Q: How does a binder grip a surface where hydrophobic strand residues lie among exposed loop backbone and charged lysines? That is the problem posed by Membrane-anchored ubiquitin-fold protein 1 from Mesangiospermae.

The target sequence is: MAEVHNQLEIKFRLTDGSDIGPKAFPDATTVSALKETVISEWPREKENGPKTVKEVKLISAGKVLENSKTVKDYRSPVSNLAGAVTTMHVIIQAPVTEKEKKPKGDPKMNKCVCSVM

The starting minibinder, of 73 residues, is: SEEEKYEILMDGLFEDFRQLLAFAKSEKAIKEIFKSFLNVIREVIDDEELRDKFVYEFARRFGLEKYLSLYRQ

Structure prediction before any mutation:
Amino acid sequence: MAEVHNQLEIKFRLTDGSDIGPKAFPDATTVSALKETVISEWPREKENGPKTVKEVKLISAGKVLENSKTVKDYRSPVSNLAGAVTTMHVIIQAPVTEKEKKPKGDPKMNKCVCSVM
Amino acid sequence: SEEEKYEILMDGLFEDFRQLLAFAKSEKAIKEIFKSFLNVIREVIDDEELRDKFVYEFARRFGLEKYLSLYRQ
Repeated sequence: MAEVHNQLEIKFRLTDGSDIGPKAFPDATTVSALKETVISEWPREKENGPKTVKEVKLISAGKVLENSKTVKDYRSPVSNLAGAVTTMHVIIQAPVTEKEKKPKGDPKMNKCVCSVM
Repeated sequence: SEEEKYEILMDGLFEDFRQLLAFAKSEKAIKEIFKSFLNVIREVIDDEELRDKFVYEFARRFGLEKYLSLYRQ
């Protein structure tokens, strides 16, 4: 078992209140690697898991974490306590949203959406 | 249901903020931490009405209403 130095125990809190982990990560672990862990360990009973790192936001200690930074870059004073588990909040957001929506309750003809070239 | 999802997130953020306040040694530090949490809310919640609701509730819960101008900057 690695010593407490150079590692952080991280628990990923999902928006339904459930958790992934806790699991120990070396200080040098990138945020993108943390997001990959969330993707790979997403609970099977949940259908809408993220598929790419771009869909995942991690929030810790009042900051939205940047992919290129590391666990060490986001260590907080609270995490320095012995036996502490750091909670990172997970938000799943689509990187691009469809905009093919014409906000019409009711088209006049049956299917006249072919408008402009 | 969407609001319920954000309520769970906001409870977590309130707890994180409370823990960080224990380490704040000055009003400047409190304002900086508060501003950082407001920025998280702005970045995470797309619905403007929900953002405003949660920002106001955050400030009220911690007695920081006088710092709400930091959100509107």

A: It has to cover the nonpolar patches while giving polar groups partners, and this design brings two helices to the task. All structures and outcomes here are computed, so experiments might show different effects on binding.

Q: With the starting design as the baseline, what does G12S/L13H do?

A: It is predicted to impair binding. In binder helix 1, S12 gains hydrogen bonds to target R13 and H89, and H13 sits closer against target I59 and H89 than leucine does. But binder I8 loses target T15 and D16, and binder L9 loses H89, which may outweigh the gains.

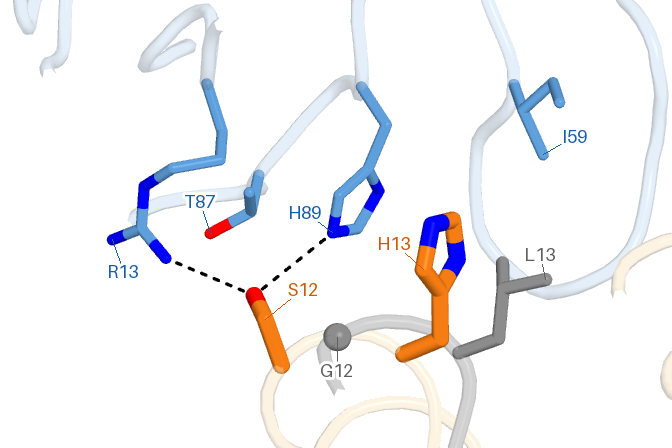
G12S/L13H near target R13, I59 and H89, with old side chains gray, new ones orange and target residues blue. Throughout, dashed lines are the polar contacts of just the one model drawn; the text goes by what most predictions agree on, which may be fewer bonds.

Q: What about K5A/L20E?

A: This variant is inferior by the score. A5 keeps the contact with target T15, but E20 only grazes target A61, where leucine rests. Despite some gains elsewhere, binder F23 leaves target P77 and V78, and binder F37 leaves A61, suggesting a shifted fit.

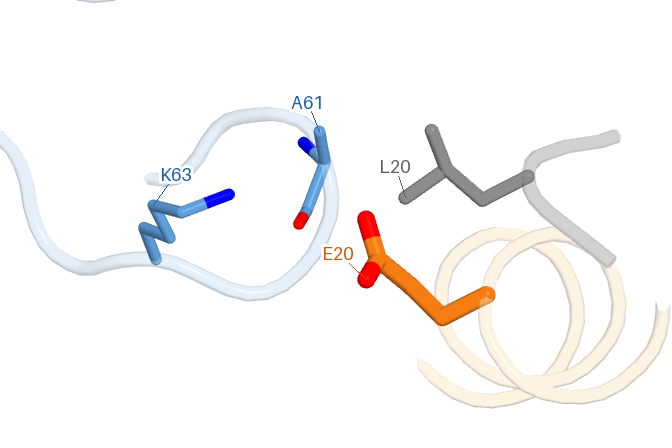
L20E beside target A61 and K63.

Q: And S36T/V44S, in helix 2?

A: It is predicted to impair binding greatly. T36 loses serine's hydrogen bond to the target G62 backbone, and small, polar S44 scarcely reaches target I59 and I91, which valine covers. The salt bridge from binder E43 to target K57 also goes. Either mutation could be responsible.

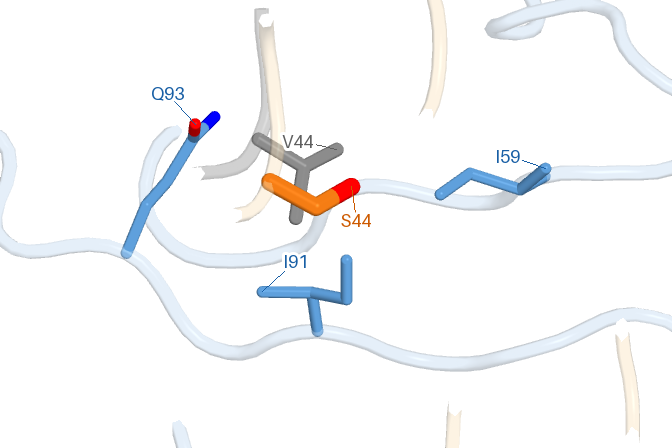
V44S with target I59, I91 and Q93.

Q: How does I8T/D46P fare?

A: It is predicted to improve binding and becomes the baseline. I8 lies against target T15 and D16, while T8 keeps T15 and hydrogen-bonds to its backbone. In a binder loop, P46 brushes target Q93, where aspartate has no steady contact. The new bond or a stiffer loop might explain the gain.

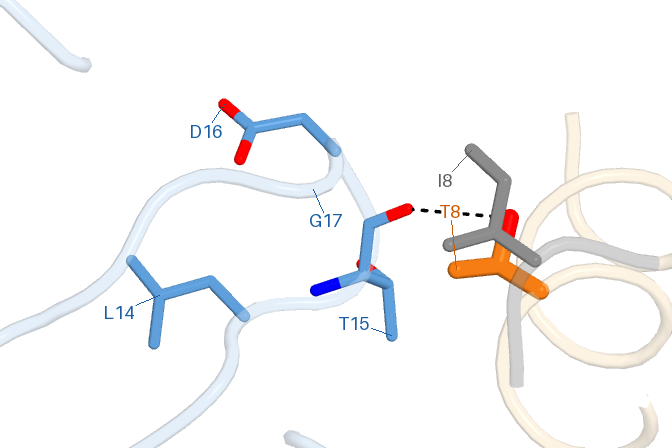
I8T beside target T15 and D16.

Q: What comes of G12L/F23I/E43G?

A: It is far inferior by the score, and the binder cannot be placed reliably. In the baseline, G12 lies near target H89, F23 covers target P77 and V78, and E43 meets target V64. Crowding by leucine, lost aromatic contact or a helix loosened by glycine could each contribute.

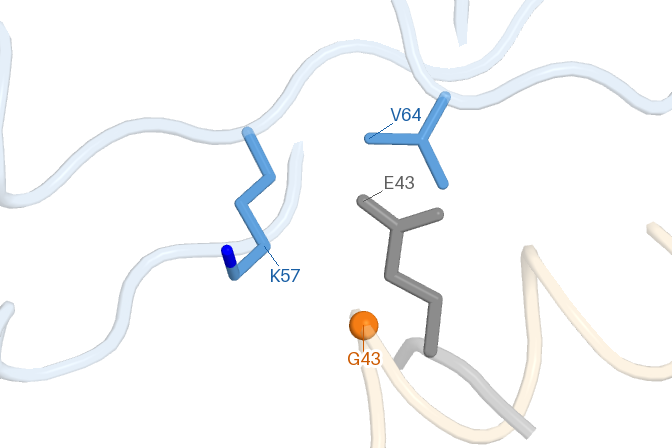
E43G with target K57 and V64.

Q: And G12A/D16S/V40A?

A: This is predicted to impair binding severely, leaving no trustworthy arrangement. The baseline's D16 hydrogen-bonds to target H89, and its V40 nestles among target I59, G62, K63 and V64. Shorter side chains plausibly fall short of these partners.

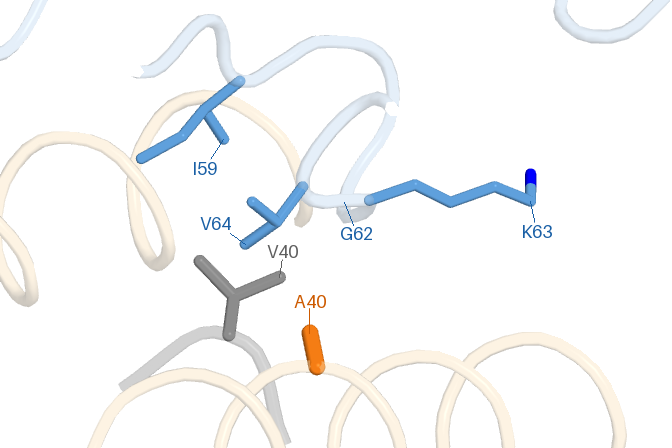
V40A among target I59, G62, K63 and V64.

Q: What happens with D16Q/Q19V/V40Y?

A: By the score it is far inferior, and its position is uncertain. It alters the binder's partner for target H89 and a glancing contact with target V78. Tyrosine may also be too large for valine's niche, though the variant does not isolate that.

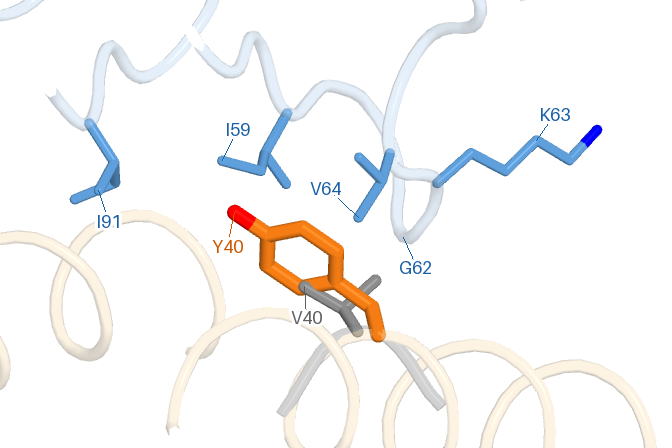
V40Y laid onto the earlier design's pose, with target I59, G62, K63 and V64.

Q: How about L20E/E32R/I33L?

A: It is superior by the score, and all three mutations enter the baseline. E20 keeps leucine's contact with target A61, adds target V78 and hydrogen-bonds to target S76, as suits a carbon stem with a polar tip. Binder Q19 also settles against V78, while binder V44 loses its backbone bond to target Q93.

Binder positions 32 and 33 make no lasting target contact before or after. Since L20E also appears in an inferior variant, its value may depend on its surroundings.

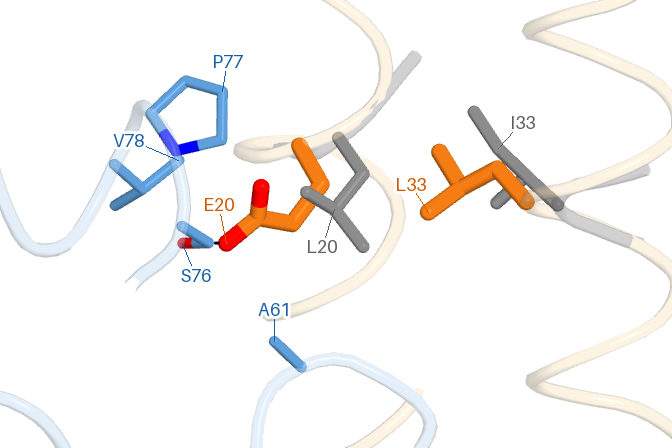
L20E/I33L with target A61, S76, P77 and V78.

Q: What does K5A/T8I/Q19L do?

A: It is predicted to impair binding. A5 nearly loses lysine's contact with target T15, I8 keeps T15 and adds target D16, and L19 meets target V78 as glutamine does. These contacts offer no clear explanation.

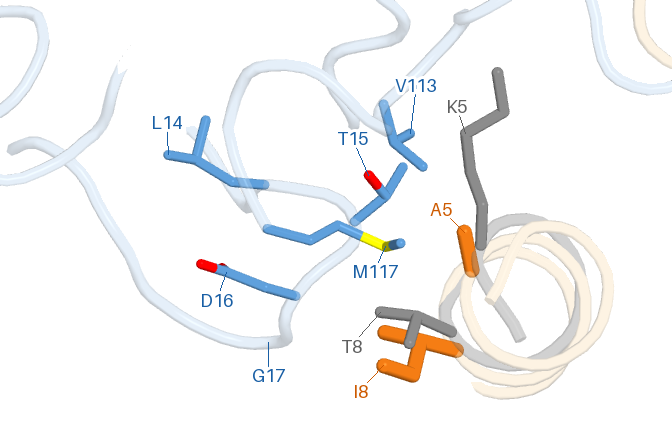
K5A/T8I near target T15 and D16, with the old binder laid onto the new pose.

Q: And T8Y/D16Q?

A: The score marks it as far inferior. Y8 extends its reach from target T15 to target D16 and G17. Binder Q16 trades the bond to target H89 for bonds to the backbone of target A61 and T87, and binder V40 loses target V64. Aspartate's pairing with histidine may matter more than the added contacts.

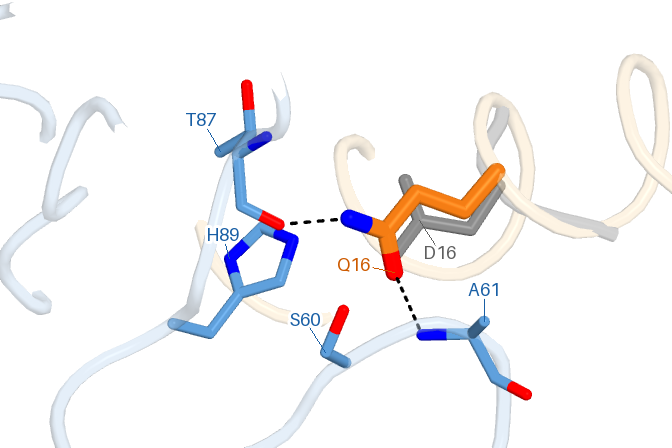
D16Q with target A61, T87 and H89.

Q: What is the result of L9S/S36D?

A: It is predicted to impair binding sharply. L9 covers target H89 and I91, whereas serine only skims target T15 and I91. D36 exchanges the bond to the target G62 backbone for a salt bridge with target K63, which apparently cannot repay the losses.

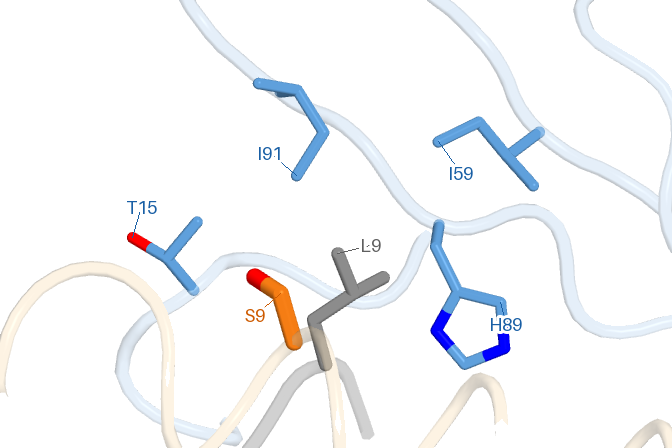
L9S near target T15, H89 and I91.

Q: How does T8I/Q19K/F37Y compare?

A: It is inferior by the score. I8 adds target D16, and Y37 retains phenylalanine's contacts while bonding to the target G62 backbone. However, K19 leaves target V78, and binder E20 loses both V78 and target S76. Releasing that patch may cost more than the variant gains.

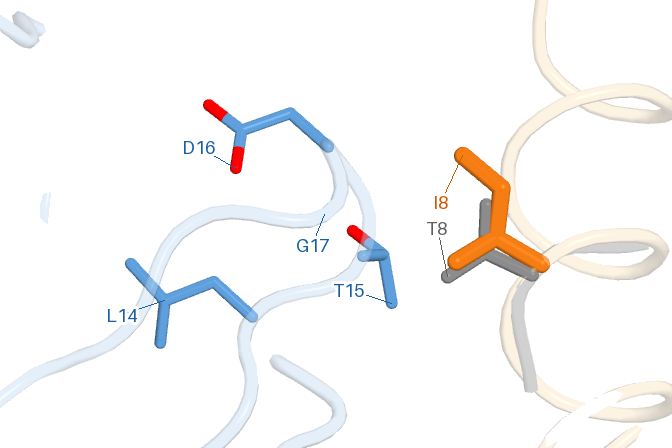
T8I near target T15 and D16, with the old binder laid onto the new pose.

Q: And K5A/T8I?

A: It is about level by the score, so the baseline stays. Again A5 loosens contact with target T15 and I8 adds target D16. Comparison with K5A/T8I/Q19L points to Q19L as the liability there, perhaps because that position suits a neutral polar tip.

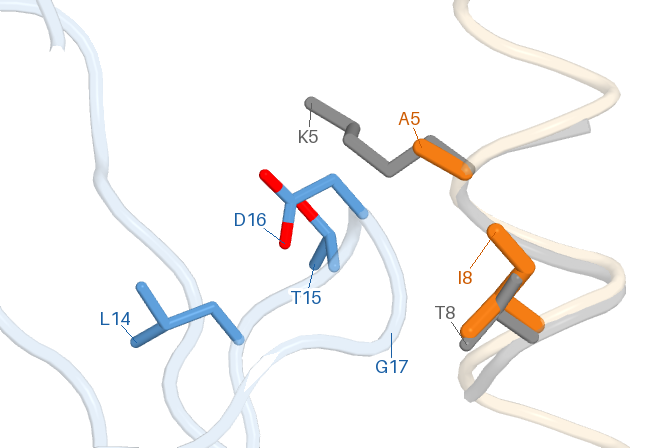
K5A/T8I beside target T15 and D16.

Q: What follows from S36A/E43D?

A: The pair is predicted to impair binding greatly. D43 keeps glutamate's contacts with target K57 and V64, but A36 has no hydroxyl for the target G62 backbone. That missing bond is the likelier cause, though the shorter acid may contribute.

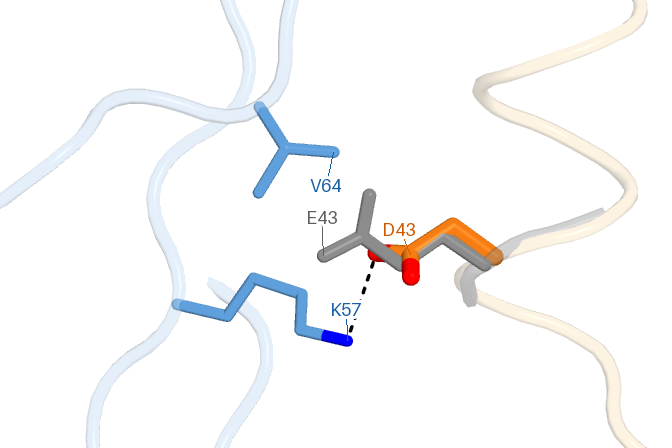
E43D with target K57 and V64.

Q: What about K5S/F37W/V44M?

A: It comes out far inferior by the score, with no dependable placement. In the baseline, K5 touches target T15, F37 lies over target A61 and G62, and V44 covers target I59 and I91. Tryptophan and methionine may be too bulky for those spaces.

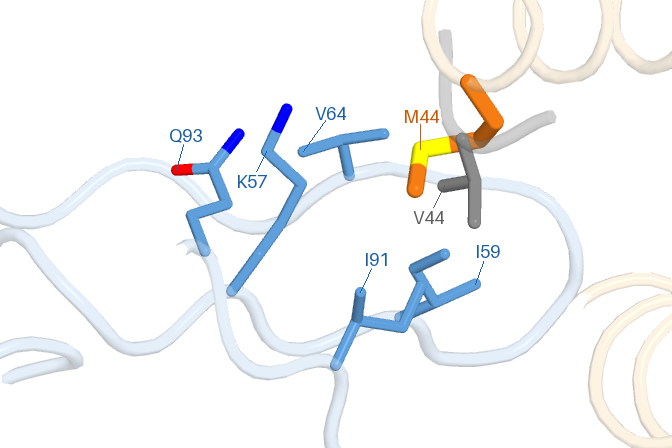
V44M near target I59, I91 and Q93.

Q: And K5R/F37Y/E43D?

A: It is predicted to impair binding heavily. R5 only brushes target T15, while Y37 stays over target A61 and G62. D43 replaces the salt bridge to target K57 with a backbone hydrogen bond and loses target V64. Binder E20 also loses its bond to target S76, so several losses may add up.

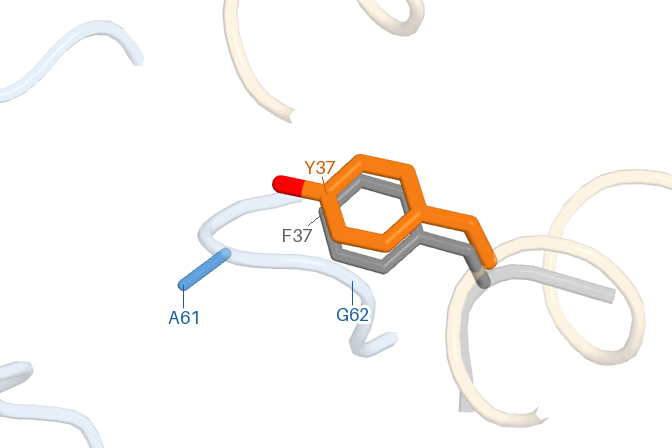
F37Y beside target A61 and G62.

Q: Which design is best overall?

A: The one carrying I8T/L20E/E32R/I33L/D46P. It is superior to the start by the score, and its interface is predicted with confidence.

Its sequence is: SEEEKYETLMDGLFEDFRQELAFAKSEKAIKRLFKSFLNVIREVIPDEELRDKFVYEFARRFGLEKYLSLYRQ

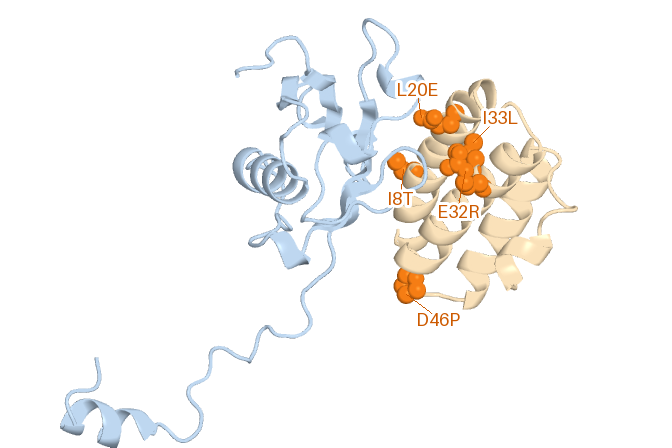
The final complex, with the target pale blue, the binder pale orange and side chains that differ from the start as orange spheres.

Q: What does this target want from a binder?

A: The predictions favor a closely fitted nonpolar center: binder L9, V40 and V44 over the target surface around I59 and I91, with binder F37 on target A61 and G62, and binder F23 on target P77, V78 and L81.

Around it, they favor polar side chains of particular lengths: binder D16 for target H89, S36 for the target G62 backbone, E43 for target K57, and Q19 and E20 for the target patch at S76 and V78. Binder positions 5 and 8, by target T15, appear more tolerant.

They disfavor variants that shrink or enlarge the central side chains or replace binder D16, Q19 or S36, even when new contacts form. Because the mutations come in groups, most of these preferences remain inferences.